# Fitting an antibody to a charged, helical surface

An acidic protein surface poses a chemical problem: its charged groups are already comfortable in water, and a binder must repay the cost of covering them. Which contacts should be ionic, and which should rely on shape? Here the target is a DUF2267 domain-containing protein from Kitasatospora, and the binder is an antibody Fv. All structures and binding outcomes below come from computation, and none has been measured.

Target sequence: MGVNTVDYPAFLASVRTAGGYEDNQGADQAVRTVLGVLGERLGAGSAENLAAQLPEPAAEYAVPEDDQQAAGWGIEEFLTRLADLGDTTVDEAAIDASAVLGTVAESIDGGELNAVLSRLPTGYADYFGHPELA

Starting heavy and light chains: VH: QVQLQQSDAELVKPGASVKISCKASGYTRTRYGFHWAKQKPEQGLEWIGYIDPKNDKQKYNEKFKGKATLTADKSSSTAYMQLNSLTSEDSAVYFCKRLFDPHWGQGTTLTVSS VL: DIQMTQSPASLSVSVGETVTITCRASENIRYDLAWYQQKQGKSPQLLVYAAFVLADGVPSRFSGSGSGTQYSLKINSLQSEDFGSYYCQHDNYKIRTFGGGTRLEIK

Structure prediction before any mutation:
Amino acid sequence: MGVNTVDYPAFLASVRTAGGYEDNQGADQAVRTVLGVLGERLGAGSAENLAAQLPEPAAEYAVPEDDQQAAGWGIEEFLTRLADLGDTTVDEAAIDASAVLGTVAESIDGGELNAVLSRLPTGYADYFGHPELA
Amino acid sequence: QVQLQQSDAELVKPGASVKISCKASGYTRTRYGFHWAKQKPEQGLEWIGYIDPKNDKQKYNEKFKGKATLTADKSSSTAYMQLNSLTSEDSAVYFCKRLFDPHWGQGTTLTVSS
Amino acid sequence: DIQMTQSPASLSVSVGETVTITCRASENIRYDLAWYQQKQGKSPQLLVYAAFVLADGVPSRFSGSGSGTQYSLKINSLQSEDFGSYYCQHDNYKIRTFGGGTRLEIK
Repeated sequence: MGVNTVDYPAFLASVRTAGGYEDNQGADQAVRTVLGVLGERLGAGSAENLAAQLPEPAAEYAVPEDDQQAAGWGIEEFLTRLADLGDTTVDEAAIDASAVLGTVAESIDGGELNAVLSRLPTGYADYFGHPELA
Repeated sequence: QVQLQQSDAELVKPGASVKISCKASGYTRTRYGFHWAKQKPEQGLEWIGYIDPKNDKQKYNEKFKGKATLTADKSSSTAYMQLNSLTSEDSAVYFCKRLFDPHWGQGTTLTVSS
Repeated sequence: DIQMTQSPASLSVSVGETVTITCRASENIRYDLAWYQQKQGKSPQLLVYAAFVLADGVPSRFSGSGSGTQYSLKINSLQSEDFGSYYCQHDNYKIRTFGGGTRLEIK
């Protein structure tokens, strides 16, 4: 259960606009890919805290399937993994990351955003639309 | 206004090959490549494979390796599927689709007549 | 590969009735499921993606639900244009598996 101020169709509409997707299905797959890789990067505990503020199915996308420990990826490896998983280029993955993470930042409270960013190295904050929060 | 226009129906003899085309138009951002699916009469849909014209990346359903060959032309936004060594089991309607596009091509009927 | 088992294979129903079609995946697919409608001689058309999100232009009498390995498509107050075949699909970049289909016919 998320914060309940945004349902998933509204979340998707924001992502679709930000990323320039031609339809909501493409936006949905970008959400799945970005949140899936982010969840692995954050590890199960941090990912679950984030997911608690996201609407379904985004909440489930964000939680690793295993009790995964946090990874150590910088933003360049994050984008490479997104591109690999989504069968696309790093440039397209960067657009996906910006669209999805920017929308996540608008959808969660500031305390949770700060908690997420505190676990990530420099470079991720730009994709959340908050380069000042590192 | 997005469209996927497939080539016309084909009637061919066993053992021949055929090449089916799928031309995309009206897309403003061409993120993903082309997928192909097969549907025999009164049967369900089977995924054949995928080709991304931007990086020439291809993936095939194992069942169709050796049967189908996917190619694409970036400049014309056209994908092609060649089906080899045709038998009556290849008689079907073949659809193309861009990944996550809600619209499919109109289908190309292939009849392999012995 | 993930197998999708769809039921029933066919239904004979009247306009105005409510219909439920189910799809079972051989493993947890975490909402990565789409529903398509196909009229005879036509291409499939997307109805639902992400298990429960209606595609653009699809009437609200259609709804998707489910999680894990069990998913359903419901059609409330069936209209004459709703007759045709319905397919579920596990919908992701790497693996594409269709259910066997459900033929919805006029009683």

Residues are numbered sequentially along each chain. Each variant is built on the best design so far, called the template, and compared with it.

## The heavy loops and the acidic patch

Heavy Phe100, in CDR-H3, rests against target Gln29, while light Lys94 has no steady partner. Does a variant with heavy F100P and light K94R gain or lose affinity? Neither; predicted affinity is conserved, and the template stays. Pro100 lies against target Gln25 and Gly26, and Arg94 remains unengaged. The smaller ring seems to trade one modest contact for another.

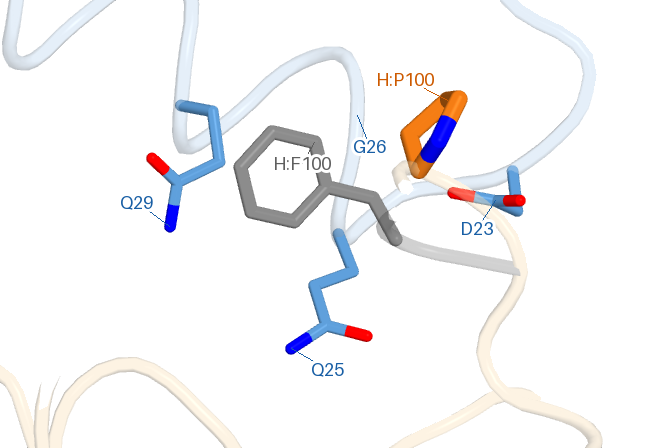
Heavy F100P near target Gln25, Gly26 and Gln29, with the old side chain gray, the new one orange and target residues blue. In every panel, a dashed line is a polar contact in that particular model; only those that persist from model to model count as bonds in the text.

Heavy Arg29, in CDR-H1, forms salt bridges with target Glu92 and Asp96. How does heavy R29F, together with heavy F100P and light K94R, affect recognition? Predicted recognition suffers. Phe29 finds no steady partner and the pose shifts: the heavy chain gains contacts at target Asp87 and Thr89, while the light chain loses its hold on Glu56 and Tyr8. The other two mutations were neutral together, which implicates R29F. A hydrophobic ring probably suits this acidic patch poorly.

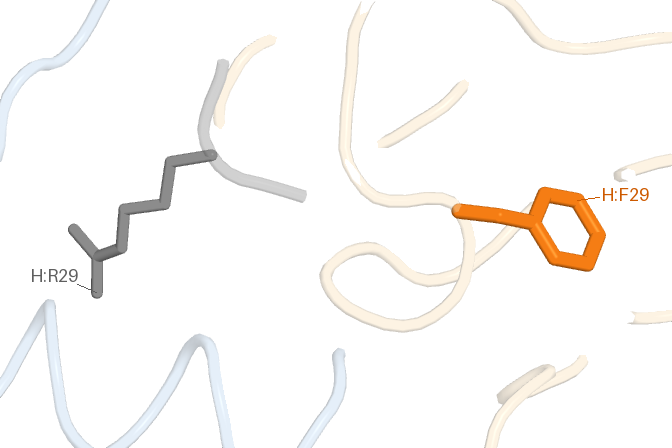
Heavy R29F, with the old binder laid onto the new pose and no target residue close enough to draw.

Heavy Lys57, in CDR-H2, makes another salt bridge, to target Asp87. Is the binder improved by removing both charges with heavy R29Q and K57G? It appears not; predicted binding holds level. Gln29 grazes target Gly20 and Glu22, Gly57 has no steady contact, and light Asp56 loses its bridge to target Arg16. These bridges therefore look dispensable, at least with a polar residue at heavy 29.

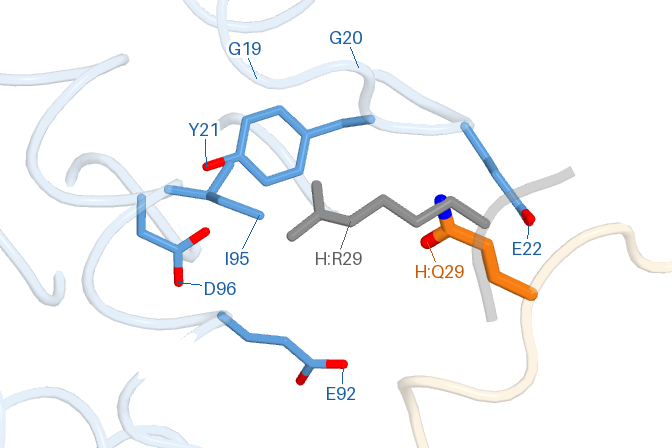
Heavy R29Q among target Gly20, Glu22, Glu92 and Asp96.

## The light loops around target Arg32

In CDR-L1, light Arg30 pairs with target Glu60 and Glu65 and hydrogen-bonds to the nearby backbone. Light Asp32 pairs with target Arg32 and bonds to Gln29, while light Asp91 brushes target Gln25 and Gln29. Would light R30Y, D32K and D91A bind more tightly or more loosely? Far more loosely, by prediction, with no reliable pose. Removing Arg30's network and placing lysine beside a target arginine are both plausible causes, but the mutations cannot be separated.

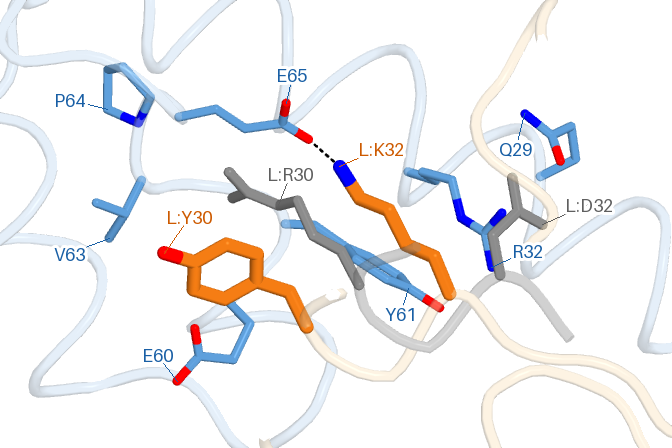
Light R30Y and D32K with target Gln29, Arg32, Glu60 and Glu65.

Light Tyr31 lies on target Pro57 and Glu60, and light Tyr93 on target Leu85 and Gly86. Do light Y31S and Y93R, with D91L at the loosely engaged Asp91, confer better recognition? No; predicted recognition is unaffected. Ser31 hydrogen-bonds to target Glu60 and Arg32, and Leu91 still makes only glancing contact. Arg93 bonds to target Thr33 but approaches the like charge of Arg32, and light Arg30 loses its bridge to Glu60. Gains and losses may cancel.

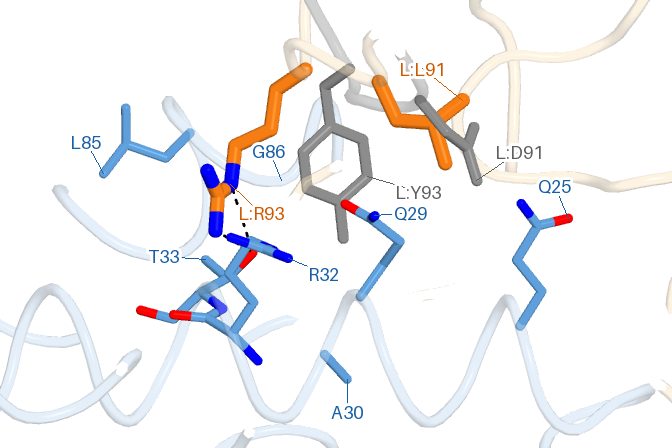
Light Y93R and D91L near target Gln29, Arg32, Thr33 and Leu85.

Light Asn92, in CDR-L3, has no lasting contact with the target. Does light N92V raise or lower affinity? Neither, in the model. Val92 is equally unengaged, which probably explains the tolerance, and new contacts elsewhere, to target Thr88 and Asn24, bring no net gain.

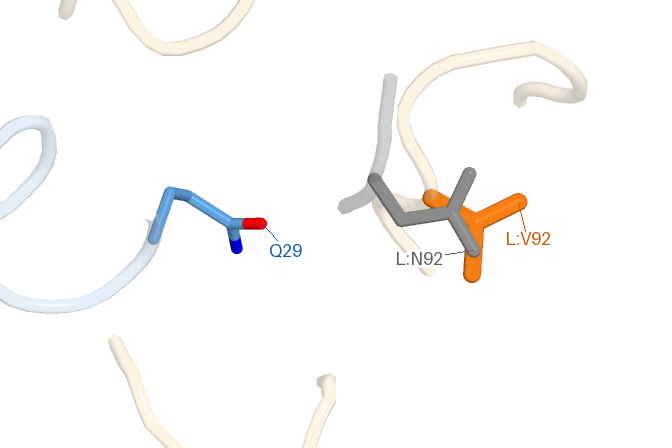
Light N92V with target Gln29.

## CDR-H1 and the CDR2 loops

Heavy Thr30 and Tyr32 sit in CDR-H1 without steady target partners. What do heavy T30D and Y32F do to recognition? Predicted recognition improves, and this variant becomes the template. Neither new residue makes a steady contact, although heavy Arg29 now packs against target Ile95. The pair may reshape the loop, but the contacts do not fully explain the gain.

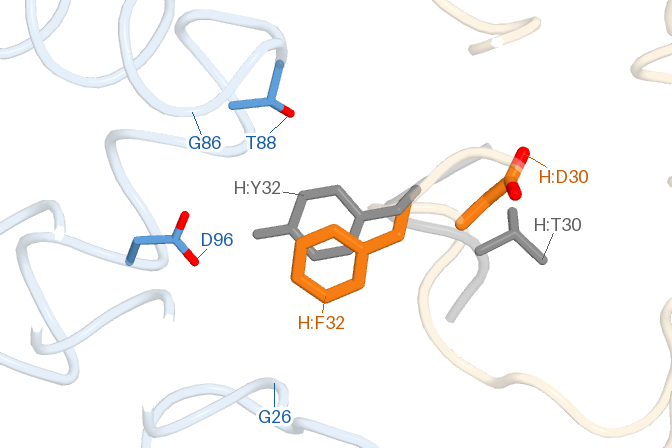
Heavy Y32F and T30D near target Gly86, Thr88 and Asp96.

Heavy Arg29 now touches target Gly19 and Ile95 as well as Glu92 and Asp96. Heavy Lys57 still pairs with target Asp87, and light Phe52 covers target Glu56 and Pro57. Is the binder improved by heavy R29L and K57Y with light F52Y? It appears not; predicted binding worsens sharply, and no dependable pose emerges. Leucine echoes the trouble with a hydrophobic residue at heavy 29, though either tyrosine could contribute.

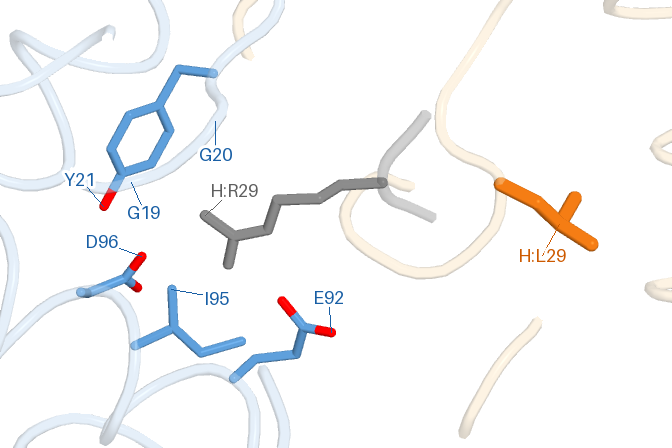
Heavy R29L laid onto the earlier design's pose, near target Gly19, Glu92, Ile95 and Asp96.

Heavy Thr28 hydrogen-bonds to target Glu22, heavy Lys54 skims target Thr89, and light Ala50 sits just within reach of target Asp28, Pro57 and Tyr61. Would heavy T28H and K54N with light A50K tighten or loosen binding? The prediction is much looser binding, with no trustworthy pose. Lysine may crowd the space that alanine fits, or histidine may disrupt the bonds to Glu22.

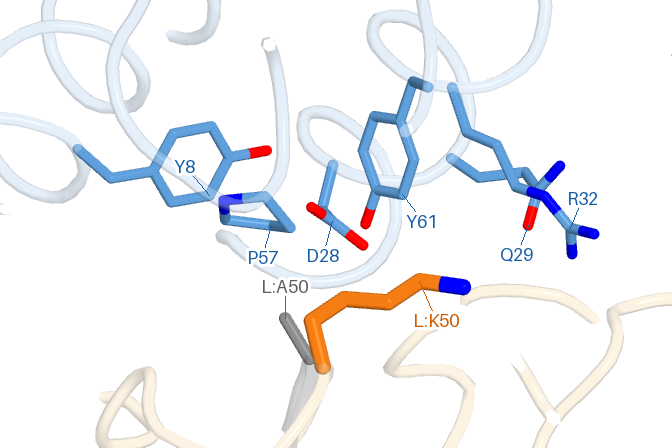
Light A50K among target Asp28, Arg32, Pro57 and Tyr61.

## Rings and charges across both chains

In the template, light Tyr93 hydrogen-bonds to target Thr33 and lies against Leu85 and Gly86. Does light Y93F confer better recognition? No; computed recognition is about the same. Phe93 gives up the hydrogen bond and packs against target Arg32 and Leu85, suggesting that the hydroxyl is optional.

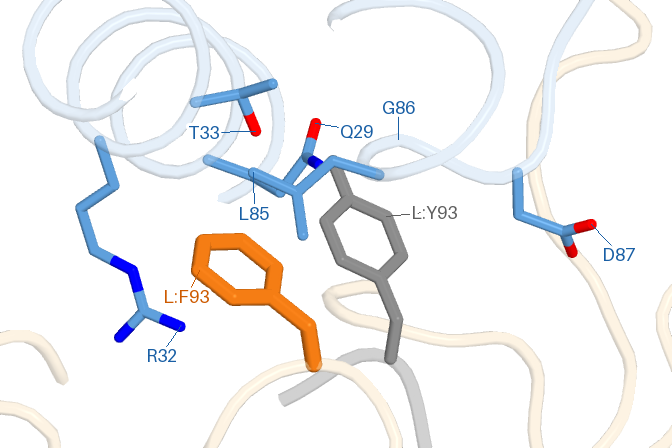
Light Y93F beside target Arg32, Thr33 and Leu85.

Heavy Phe32 has no steady partner, whereas light Asp32 both packs and pairs with target Arg32. Does a variant with heavy F32R and light D32E gain or lose affinity? It loses predicted affinity. The new heavy arginine only grazes target Gly86, and light Glu32 keeps the packing without the salt bridge. New contacts elsewhere, to target Glu92 and Leu85, do not compensate. The longer acid may fit poorly, or the arginine may disturb CDR-H1.

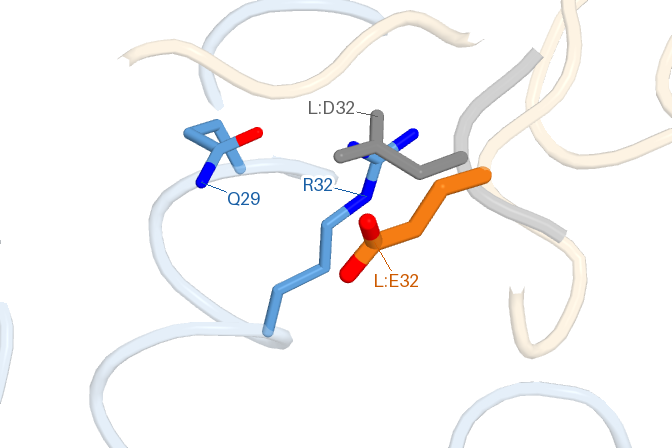
Light D32E with target Gln29 and Arg32.

Heavy Arg31 lies against target Glu92 and pairs with Asp96. Heavy Phe100 touches target Gln29, and light Phe52 covers target Glu56 and Pro57. How do heavy R31Y and F100P with light F52Y affect recognition? Modelled recognition suffers badly. Tyr31 loses the salt bridge and only skims its neighbours, Tyr52 loses steady contact, and Pro100 rests on target Gly26. Light Tyr93 also loses its bond to target Thr33. Proline was tolerated earlier, so the new tyrosines are the likelier causes.

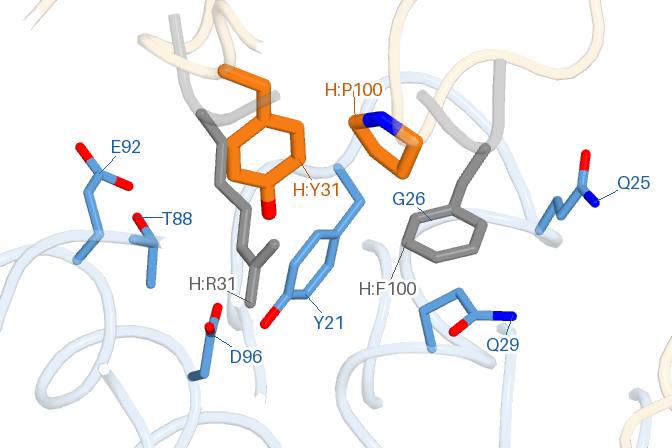
Heavy R31Y and F100P near target Gly26, Gln29, Glu92 and Asp96.

Light Tyr31 rests on target Pro57 and Glu60, light Val53 on target Tyr8, and light Asp56 pairs with target Arg16. Is the binder improved by light Y31F, V53N and D56Y? It appears not; predicted binding falls steeply and the pose becomes uncertain. Losing the Arg16 bridge was harmless before, so suspicion falls more on what is introduced, such as a polar asparagine against Tyr8 or a wholly nonpolar ring beside Glu60.

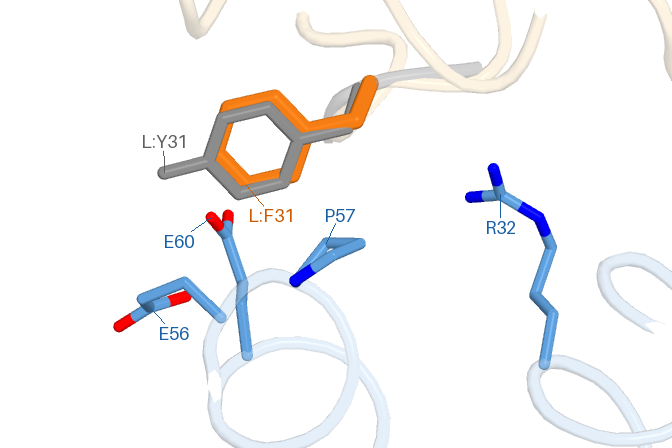
Light Y31F near target Glu56, Pro57 and Glu60.

## The arginine contacts and neighbouring loops

Light Asp32 still packs against target Arg32 and forms a salt bridge with it. Would light D32V alone bind more tightly or more loosely? More tightly, by prediction, and it becomes the template. Val32 keeps the packing, while light Asp91 takes over the salt bridge. Arginine has nonpolar surface as well as charge, and this arrangement plausibly serves both without crowding acids together.

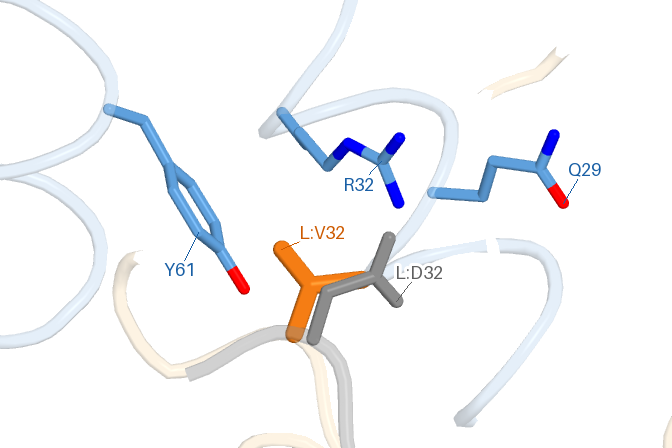
Light D32V with target Gln29, Arg32 and Tyr61.

Heavy Arg31 now bonds to the backbone of target Gly86, touches Thr88 and pairs with Asp96. Light Phe52 remains on target Glu56 and Pro57. Do heavy R31K and light F52Q confer better recognition? No, predicted recognition worsens. Lys31 keeps the Asp96 bridge but loses the backbone bond, and Gln52 swaps ring packing for a bond to the Glu56 backbone. Heavy Lys57 regains target Asp87, but light Asp91 loses target Arg32. Charge alone may not replace arginine, or the ring may be missed.

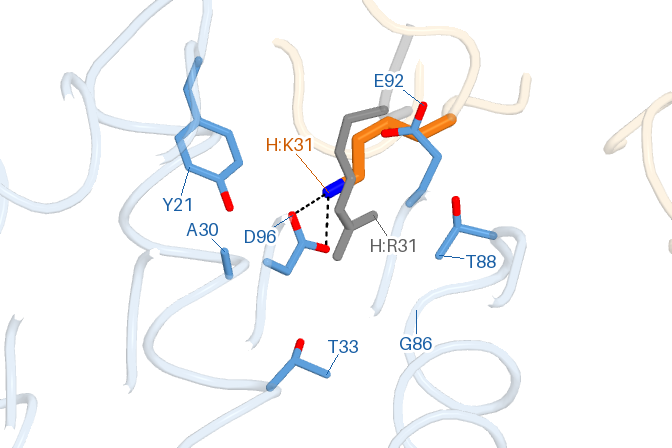
Heavy R31K near target Gly86, Thr88, Glu92 and Asp96.

Heavy Pro53 and light Arg96 have no steady partners, and heavy Phe100 now only brushes target Asp23, Gln25 and Gly26. Does a variant with heavy P53I and F100P and light R96L gain or lose affinity? It gains predicted affinity and becomes the template. Pro100 settles against target Gln25, Gly26 and Gln29, while Ile53 and Leu96 stay unengaged. Heavy Arg31 bonds to target Thr88 and heavy Phe32 forms a backbone bond with target Asp87, although heavy Asp30 nears the like charge of Glu92. The loops may sit better together, but no single mutation can take the credit.

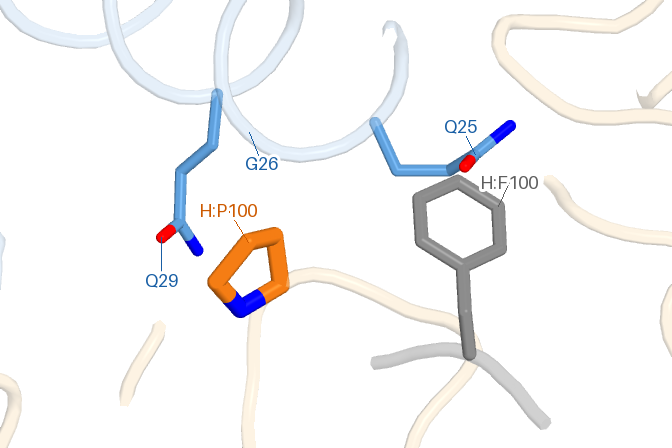
Heavy F100P by target Gln25, Gly26 and Gln29, with the old binder laid onto the new pose.

## The whole interface

That variant is the best overall, carrying heavy T30D, Y32F, P53I and F100P with light D32V and R96L. It is predicted to bind far better than the starting design, with a confidently modelled interface.

Final sequences: VH: QVQLQQSDAELVKPGASVKISCKASGYTRDRFGFHWAKQKPEQGLEWIGYIDIKNDKQKYNEKFKGKATLTADKSSSTAYMQLNSLTSEDSAVYFCKRLPDPHWGQGTTLTVSS VL: DIQMTQSPASLSVSVGETVTITCRASENIRYVLAWYQQKQGKSPQLLVYAAFVLADGVPSRFSGSGSGTQYSLKINSLQSEDFGSYYCQHDNYKILTFGGGTRLEIK

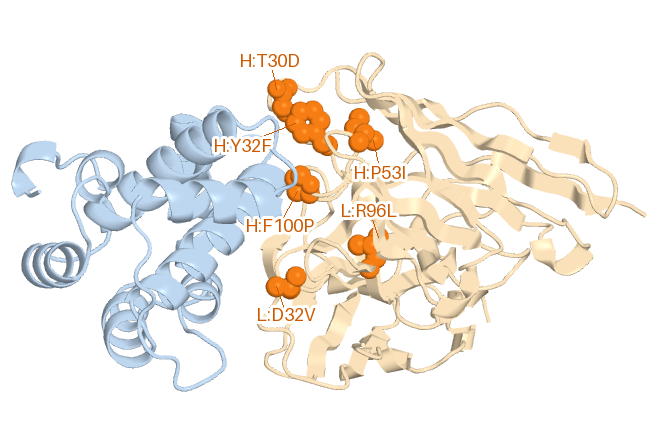
The final complex, with the target pale blue, the binder pale orange and side chains that differ from the start as orange spheres.

The predictions favor arginines facing the target's acids: heavy 29 and 31 toward Glu92 and Asp96, and light 30 toward Glu60 and Glu65. Heavy 29 can also accept glutamine. At target Arg32, they favor valine at light 32 beside aspartate at light 91, the one gain traced to a single mutation.

The preferred packing puts light Phe52 and Tyr31 over target Pro57, light Val53 on Tyr8, and light Tyr49, never varied, along Leu12 and Gln25. Heavy Phe32 lies along target Asp87 to Thr89, heavy Thr28 bonds to Glu22, and heavy Pro100 fits against Gln25 in this combination. Light 92 and 93 are more permissive.

The models argue against hydrophobic residues at heavy 29. Less certainly, since these mutations came in groups, they disfavor replacing heavy Arg31, light Arg30 or light Phe52, and placing lysine at light 32 or 50.